User: The target is a WXG100 family type VII secretion target from Bacteroides.

Target sequence: MAWGDPTSLKFDVSEISKMRTQIQNTSKDLASFKTTLLQEVENLKNNWKTPAGKKFTEEVDTDWAKQVDKYITIIDAVDELLEVAEKSYREVEEEVNKVSF

Starting minibinder: MSEDERLKKLIKLIADINDGMKEVEKLAKKLEKDGDDNDKIVKIIVAIAEKNKEKQEKLIKLVKKAN

Computed backbone of the complex, before any changes:
Amino acid sequence: MAWGDPTSLKFDVSEISKMRTQIQNTSKDLASFKTTLLQEVENLKNNWKTPAGKKFTEEVDTDWAKQVDKYITIIDAVDELLEVAEKSYREVEEEVNKVSF
Amino acid sequence: MSEDERLKKLIKLIADINDGMKEVEKLAKKLEKDGDDNDKIVKIIVAIAEKNKEKQEKLIKLVKKAN
């Protein structure tokens, strides 16, 4: 199958830019969310000492906290990949404009 | 909402959040191989990240209500 949108990869700069905005906002929100959730869980530990409450707060402090750090790193790496792609497409666009009619 | 109902929501929500984060990790590893479908994989990662963010915002609201 050779059929596809042959121009979408080279001329989807606006789509790449939109995805970058979304992922950058997600990364910022996750950093803030991590700080806020850890603080709220510390408060919850003081007030919610049942076995079930301890299970939830321990899950946040261990598995979630470790995963979210790796996740943020991955999210930022995806943005860096999109940055390279965006720059490449814009450089091609600039060269085409210099030759344009 | 009772403590038991709130806890069930919190446990399910954090499990869903963790699953989404793990799926993004799996997809990101496919990008390292520079495959033919990288544009599709990136779009899926972005979509999962948006949904996961909505779930995390809901999680913090529920935890704040428990405090």
């Amino acid at each position: 199958m050779a059929w596809g949108d042959p121009t979408s990869l080279k001329f989807d700069v606006s789509e790449i830019s939109k995805m970058r905005t979304q992922i950058q906002n997600t990364s910022k929100d996750l950093a803030s969310f991590k700080t806020t959730l850890l603080q709220e869980v510390e408060n919850l530990k003081n007030n919610w000492k049942t076995p079930a409450g301890k299970k939830f707060t321990e899950e946040v402090d261990t598995d979630w906290a470790k995963q979210v750090d790796k996740y943020i790193t991955i999210i930022d790496a995806v943005d860096e990949l999109l940055e390279v792609a965006e720059k490449s497409y814009r450089e091609v666009e600039e060269e085409v404009n210099k030759v344009s009619f | 909402m009772s403590e038991d109902e709130r806890l069930k929501k919190l446990i399910k929500l954090i499990a869903d959040i963790n699953d989404g984060m793990k799926e993004v990790e799996k997809l990101a590893k496919k990008l390292e191989k520079d495959g033919d479908d990288n544009d599709k994989i990136v779009k899926i990662i972005v979509a999962i990240a948006e949904k996961n963010k909505e779930k995390q915002e809901k999680l913090i609201k529920l935890v704040k209500k428990a405090n």

Expert: Every structure and outcome here comes from computation, not measurement, and real binding may differ.

User: The binder's Glu25 and Lys53 form salt bridges with target Lys70 and Asp29. What does Glu25Leu + Lys53Glu do?

Expert: Predicted affinity decreases sharply, and the variant has no reliable placement. Removing both charge pairs and aiming an acid at Asp29 could explain this, though neither substitution is tested alone.

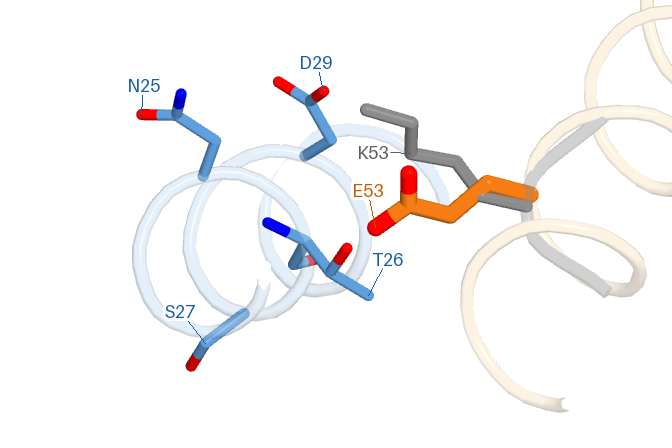
Lys53Glu near target Asp29, overlaid on the earlier pose, with the old side chain gray, the new one orange and target residues blue. In every panel, a dashed line is a polar contact in that particular model; the discussion ignores those that don't recur across predictions.

User: Binder Lys64 rests against target Glu40. What about Lys64Phe?

Expert: It is predicted to be very harmful. No convincing complex emerges, perhaps because an aromatic ring cannot complement the acid as lysine does.

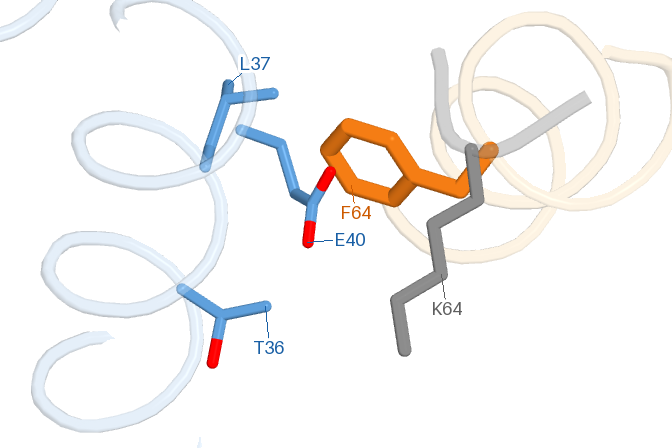
Lys64Phe with target Thr36, Leu37 and Glu40.

User: And Lys64Glu, facing that same Glu40?

Expert: This too is a far poorer predicted binder. Two negative charges now meet, and binder Asn18 loses its hydrogen bond to target Glu59. Both results suggest a preference for positive charge at 64.

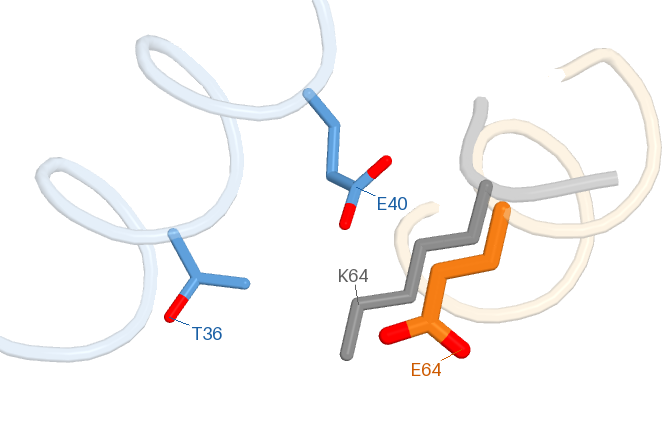
Lys64Glu with target Thr36 and Glu40.

User: Binder Ile14 lies against target Phe56, Glu59, Val60 and Trp64, while Asn52 grazes target Tyr71. How does Ile14Val + Asn52Tyr fare?

Expert: The modelled interface deteriorates badly, leaving the binder's position uncertain. Valine may underfill the hydrophobic patch, or tyrosine may crowd its neighbours.

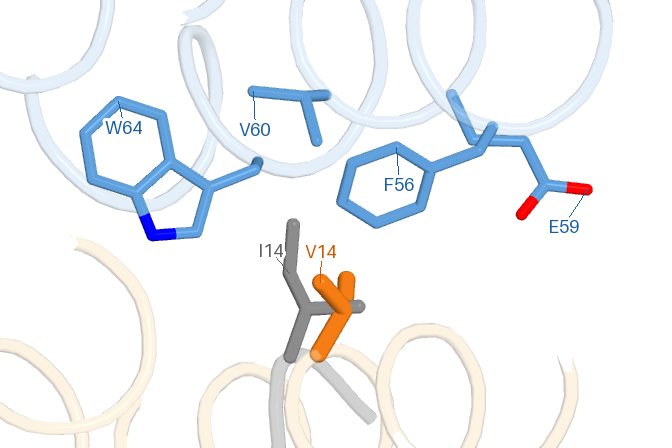
Ile14Val with target Phe56, Glu59, Val60 and Trp64.

User: What does Asn18Met do to a binder that hydrogen-bonds to target Glu59 through that asparagine?

Expert: Predicted affinity increases, making this the incumbent, the best design so far. The binder shifts, and Met18 settles against target Trp64 and Gln67. Covering the tryptophan with a flexible nonpolar chain seems worth more than the hydrogen bond.

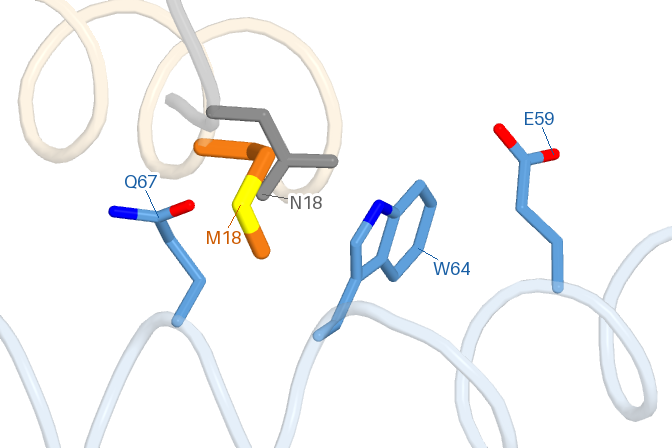
Asn18Met with target Glu59, Trp64 and Gln67.

User: In this incumbent, Val42 and Lys43 touch target Phe11, and Lys43 pairs with target Glu15. What about Val42Met + Lys43Leu?

Expert: The pair is predicted to be very harmful. Met42 reaches target Val78, Leu81 and Leu82, and Leu43 meets Phe11 and Met19, but the salt bridge disappears. The added hydrophobic contact apparently cannot offset that loss or the extra bulk at 42.

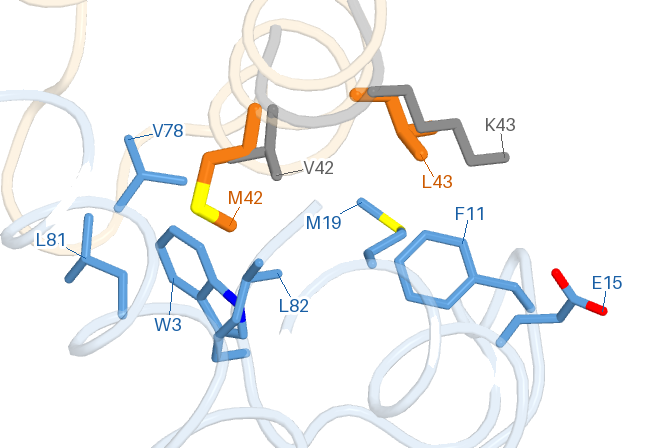
Val42Met + Lys43Leu with target Phe11, Glu15, Met19, Val78, Leu81 and Leu82.

User: Binder Lys53 now bonds to the backbone of target Asn25 and pairs with Asp29. How does Lys53Arg compare?

Expert: It is predicted to be harmless, without displacing the incumbent. Arginine lies against Asn25 and keeps the salt bridge, so either positive side chain appears to serve.

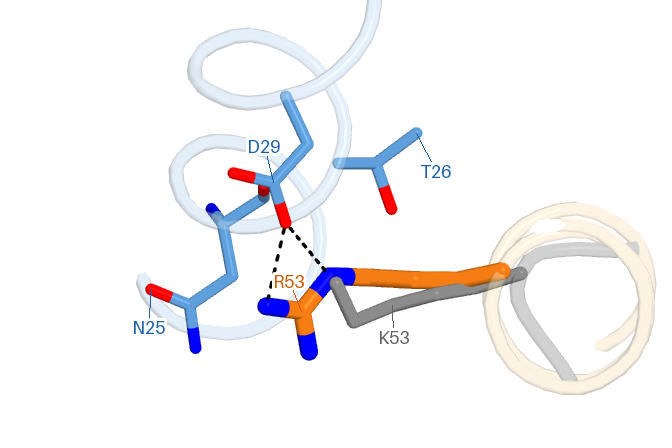
Lys53Arg with target Asn25, Thr26 and Asp29.

User: Binder Ala49 scarcely reaches target Ile23, Thr26, Tyr71 and Ile75, and Glu50 leans on target Gln22. What comes of Ala49Ile + Glu50Met?

Expert: The modelled interface improves, and both substitutions join Met18 in the incumbent. Ile49 packs against all four residues, plausibly filling a hollow, while Met50 stays on Gln22. This variant alone cannot divide the credit.

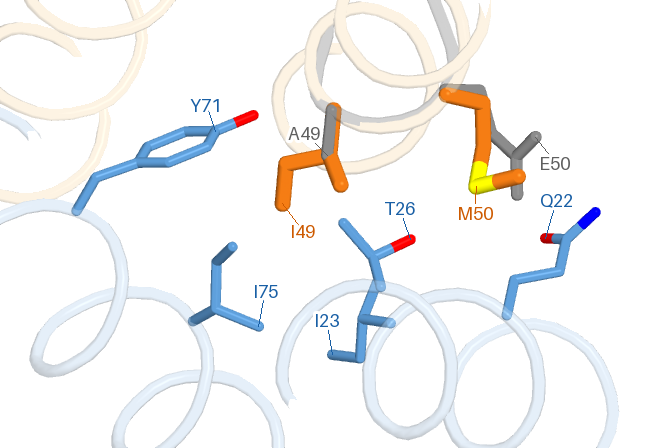
Ala49Ile + Glu50Met with target Gln22, Ile23, Thr26, Tyr71 and Ile75.

User: Binder Ala28 only brushes target Trp3 and Ile74. What about Ala28Leu?

Expert: Predicted affinity decreases steeply. Leucine merely skims target Ile74, Ala77, Val78 and Leu81, and contacts rearrange along the binder's first helix. The larger side chain may disturb how that helix sits.

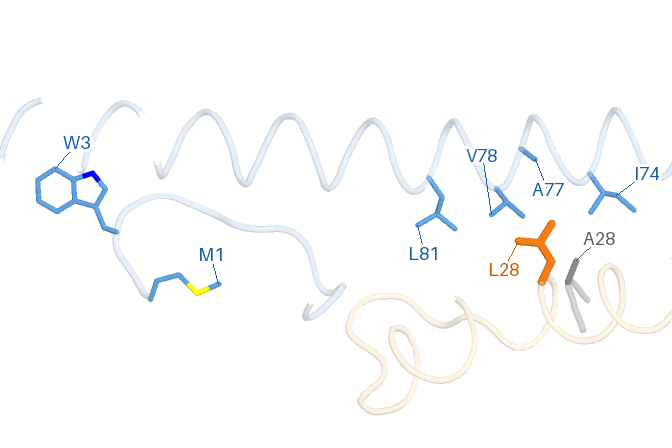
Ala28Leu with target Trp3, Ile74, Ala77, Val78 and Leu81.

User: The incumbent's Lys53 lightly touches target Asn25 and Thr26, and Val63 contacts target Glu40. What does Lys53Tyr + Val63Glu give?

Expert: It gives a poorer predicted binder. Tyr53 rests on Thr26 and hydrogen-bonds to target Asp29, but Glu63 puts another acid beside Glu40. Repulsion is a plausible cause, though the lost positive charge may also matter.

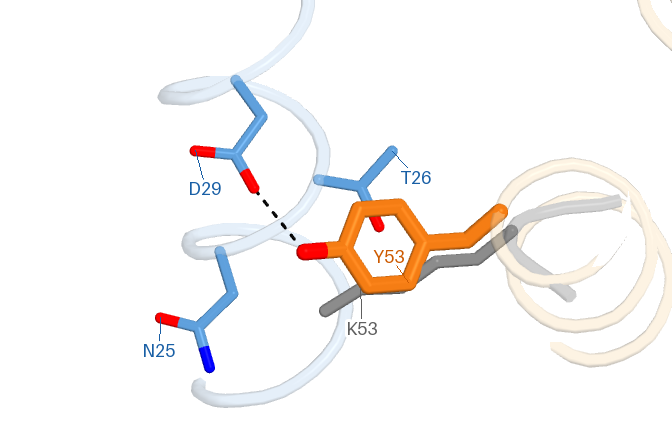
Lys53Tyr with target Asn25, Thr26 and Asp29.

User: Binder Met50 sits on target Gln22. What happens with Met50Leu?

Expert: Predicted affinity is essentially unchanged, and Met50 stays. Leucine makes the same contact, suggesting that methionine's exact shape is unnecessary.

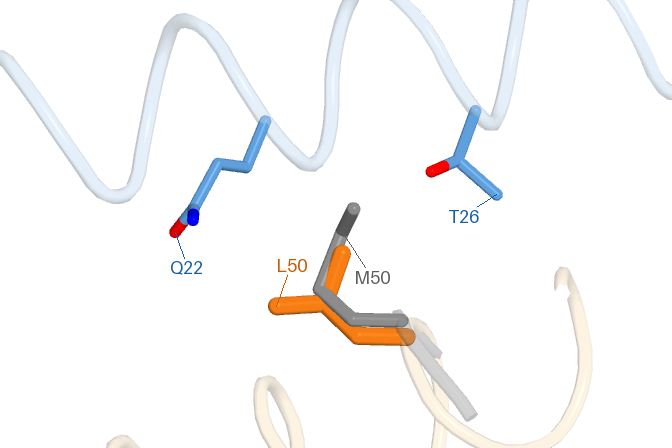
Met50Leu with target Gln22 and Thr26.

User: Binder Leu31 touches target Trp3 and shares a backbone hydrogen bond with Gly4, while Val63 meets target Glu40. And Leu31Phe + Val63Ala?

Expert: The modelled interface deteriorates. Phe31 contacts target Leu81 instead of Trp3 and Gly4, and Ala63 still touches Glu40. A looser hold on the target's N-terminal loop or a smaller side chain at 63 could be responsible.

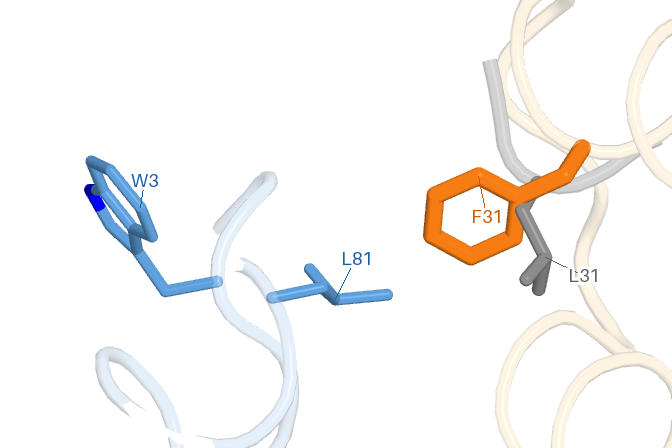
Leu31Phe with target Trp3 and Leu81.

User: Binder Glu32 contacts target Met1, and Ile48 is just within reach of target Tyr71. What about Glu32Met + Ile48Leu?

Expert: Together they are predicted to be harmless, and the incumbent stands. Met32 moves onto target Trp3, and Leu48 remains peripheral, so both sites seem to allow some variation.

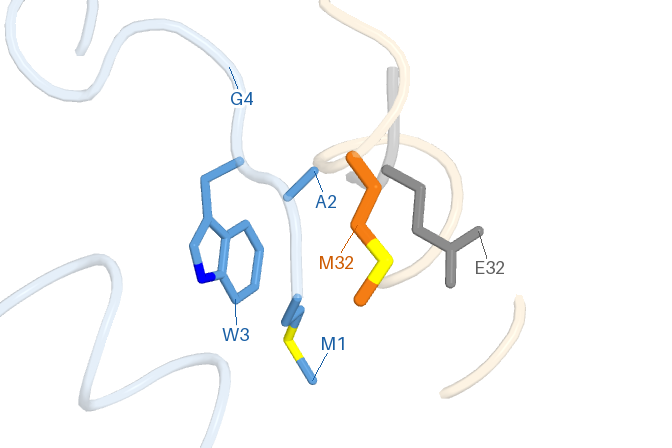
Glu32Met with target Met1, Ala2, Trp3 and Gly4.

User: Binder Met18 lies against target Asp63, Trp64 and Gln67, with Glu32 on target Met1. How does Met18Tyr + Glu32Arg do?

Expert: It is a much poorer predicted binder. Tyr18 keeps the same neighbours, but Arg32 finds no lasting partner, and the binder's hydrogen bonds to target Gly4 and Asp5 vanish. Either that loss or the rigid ring at 18 may be to blame.

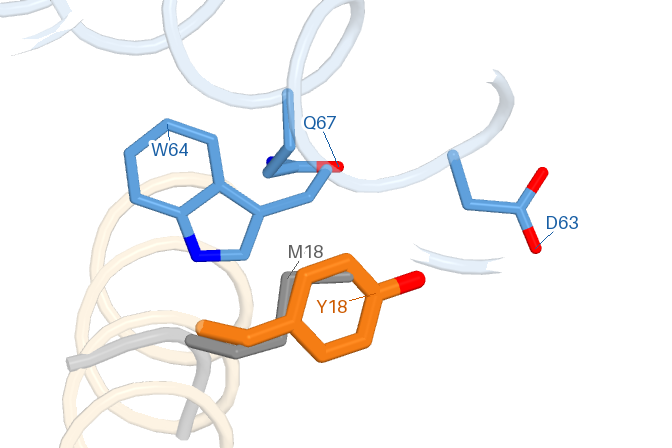
Met18Tyr with target Asp63, Trp64 and Gln67.

User: What if Met50Glu restores the original binder residue beside target Gln22?

Expert: Predicted affinity decreases. Glutamate still touches Gln22, so that contact does not explain it. Since leucine is tolerated, nonpolar character probably matters, and Met50 appears to contribute to the earlier paired gain.

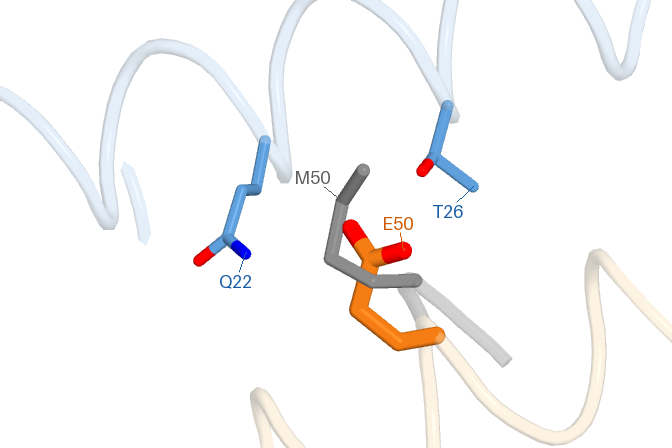
Met50Glu with target Gln22 and Thr26.

User: Back at binder Met18, on target Asp63, Trp64 and Gln67, what does Met18His do?

Expert: The modelled interface deteriorates severely. The binder is repositioned, with His18 against target Thr26 and hydrogen-bonded to Asp29, and contacts with the target's N-terminus are lost. A polar ring seems ill suited to methionine's site.

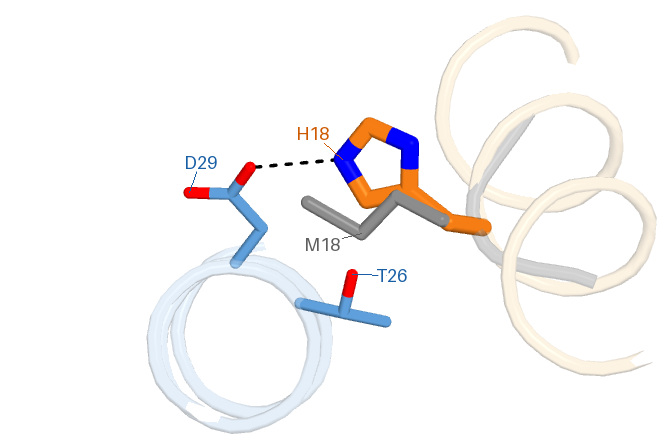
Met18His with target Thr26 and Asp29, the old binder overlaid on the new pose.

User: Binder Val24 touches target Tyr71, and Glu25 engages target Gln67, Lys70 and Ile74. What about Val24Ile + Glu25Gln?

Expert: This is predicted to be very harmful. Ile24 adds contact with Ile74, and Gln25 keeps the hydrogen bond to Gln67 but loses the Lys70 salt bridge. Both variants that neutralize position 25 fare badly, which implicates its charge, although each carries a second substitution.

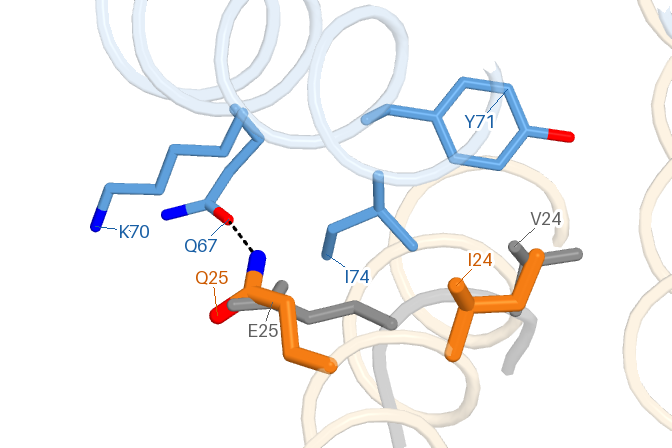
Val24Ile + Glu25Gln with target Gln67, Lys70, Tyr71 and Ile74.

User: Asp34, in the binder's loop, touches target Gly4 and bonds to the backbone of Asp5. What follows from Asp34Pro?

Expert: The modelled interface is about as good as before, and the incumbent remains. Proline only grazes Gly4, so that hydrogen bond looks dispensable.

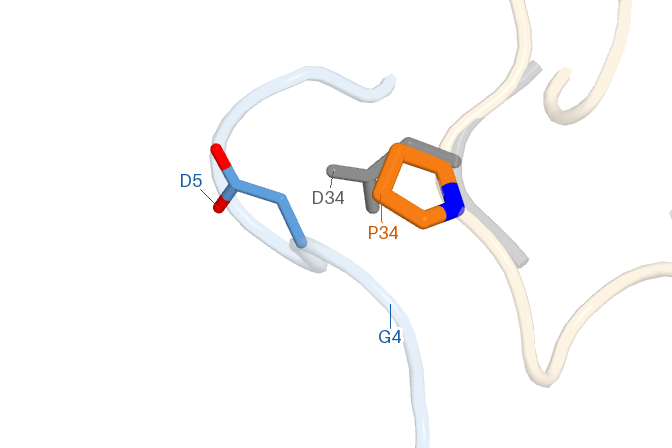
Asp34Pro with target Gly4 and Asp5.

User: Binder Ile60 rests on target Phe33 and Thr36. What about Ile60Val?

Expert: It is predicted to be helpful and enters the incumbent. Valine keeps both contacts and adds target Leu37, while binder Leu7 and Leu10 gain contacts around target Trp48, Ala52 and Gly53. The smaller side chain may let the helices seat better.

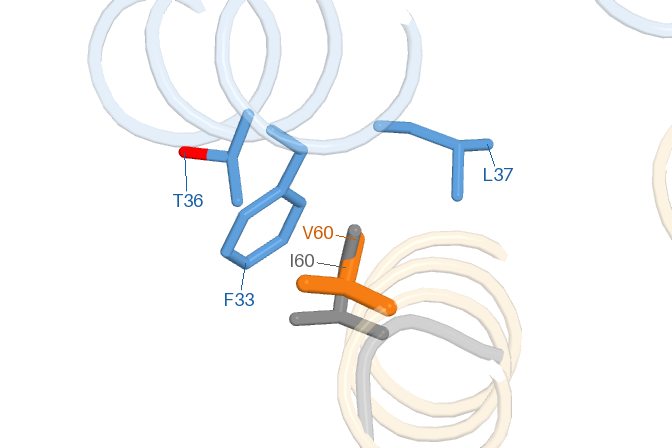
Ile60Val with target Phe33, Thr36 and Leu37, the old binder overlaid on the new pose.

User: Which design comes out best?

Expert: The one carrying Asn18Met + Ala49Ile + Glu50Met + Ile60Val is a far better predicted binder than the start, with a confidently modelled interface.

Its sequence: MSEDERLKKLIKLIADIMDGMKEVEKLAKKLEKDGDDNDKIVKIIVAIIMKNKEKQEKLVKLVKKAN

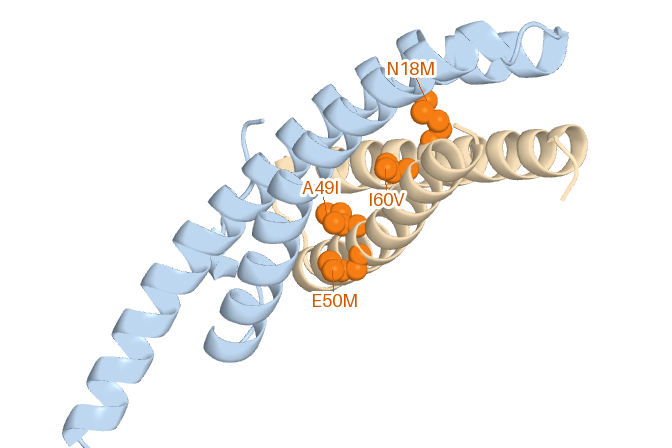
The final complex, with the target pale blue, the binder pale orange and the substituted side chains as orange spheres.

User: What does this target want from a binder?

Expert: The predictions favor closely fitted nonpolar side chains along both binder helices. On the first, Leu7, Leu10 and Ile14 cover the target's Trp48 and Phe56 region, flexible Met18 lies on target Trp64, and Met21 meets target Tyr71. On the second, Ile49 sits between target Ile23 and Ile75, methionine or leucine suits position 50, and compact Val60 fits against target Phe33 and Leu37.

Around these, they favor complementary charges: binder Glu25 by target Lys70, Lys43 by target Glu15, lysine or arginine at 53 by target Asp29, and Lys64 by target Glu40. The cases for 25 and 43, and for needing a charge at 53, rest on paired substitutions.

They disfavor acids facing Glu40, phenylalanine at 64, glutamate at 50, leucine at 28, and histidine or possibly tyrosine at 18. Extra bulk looks useful only where the target has room for it.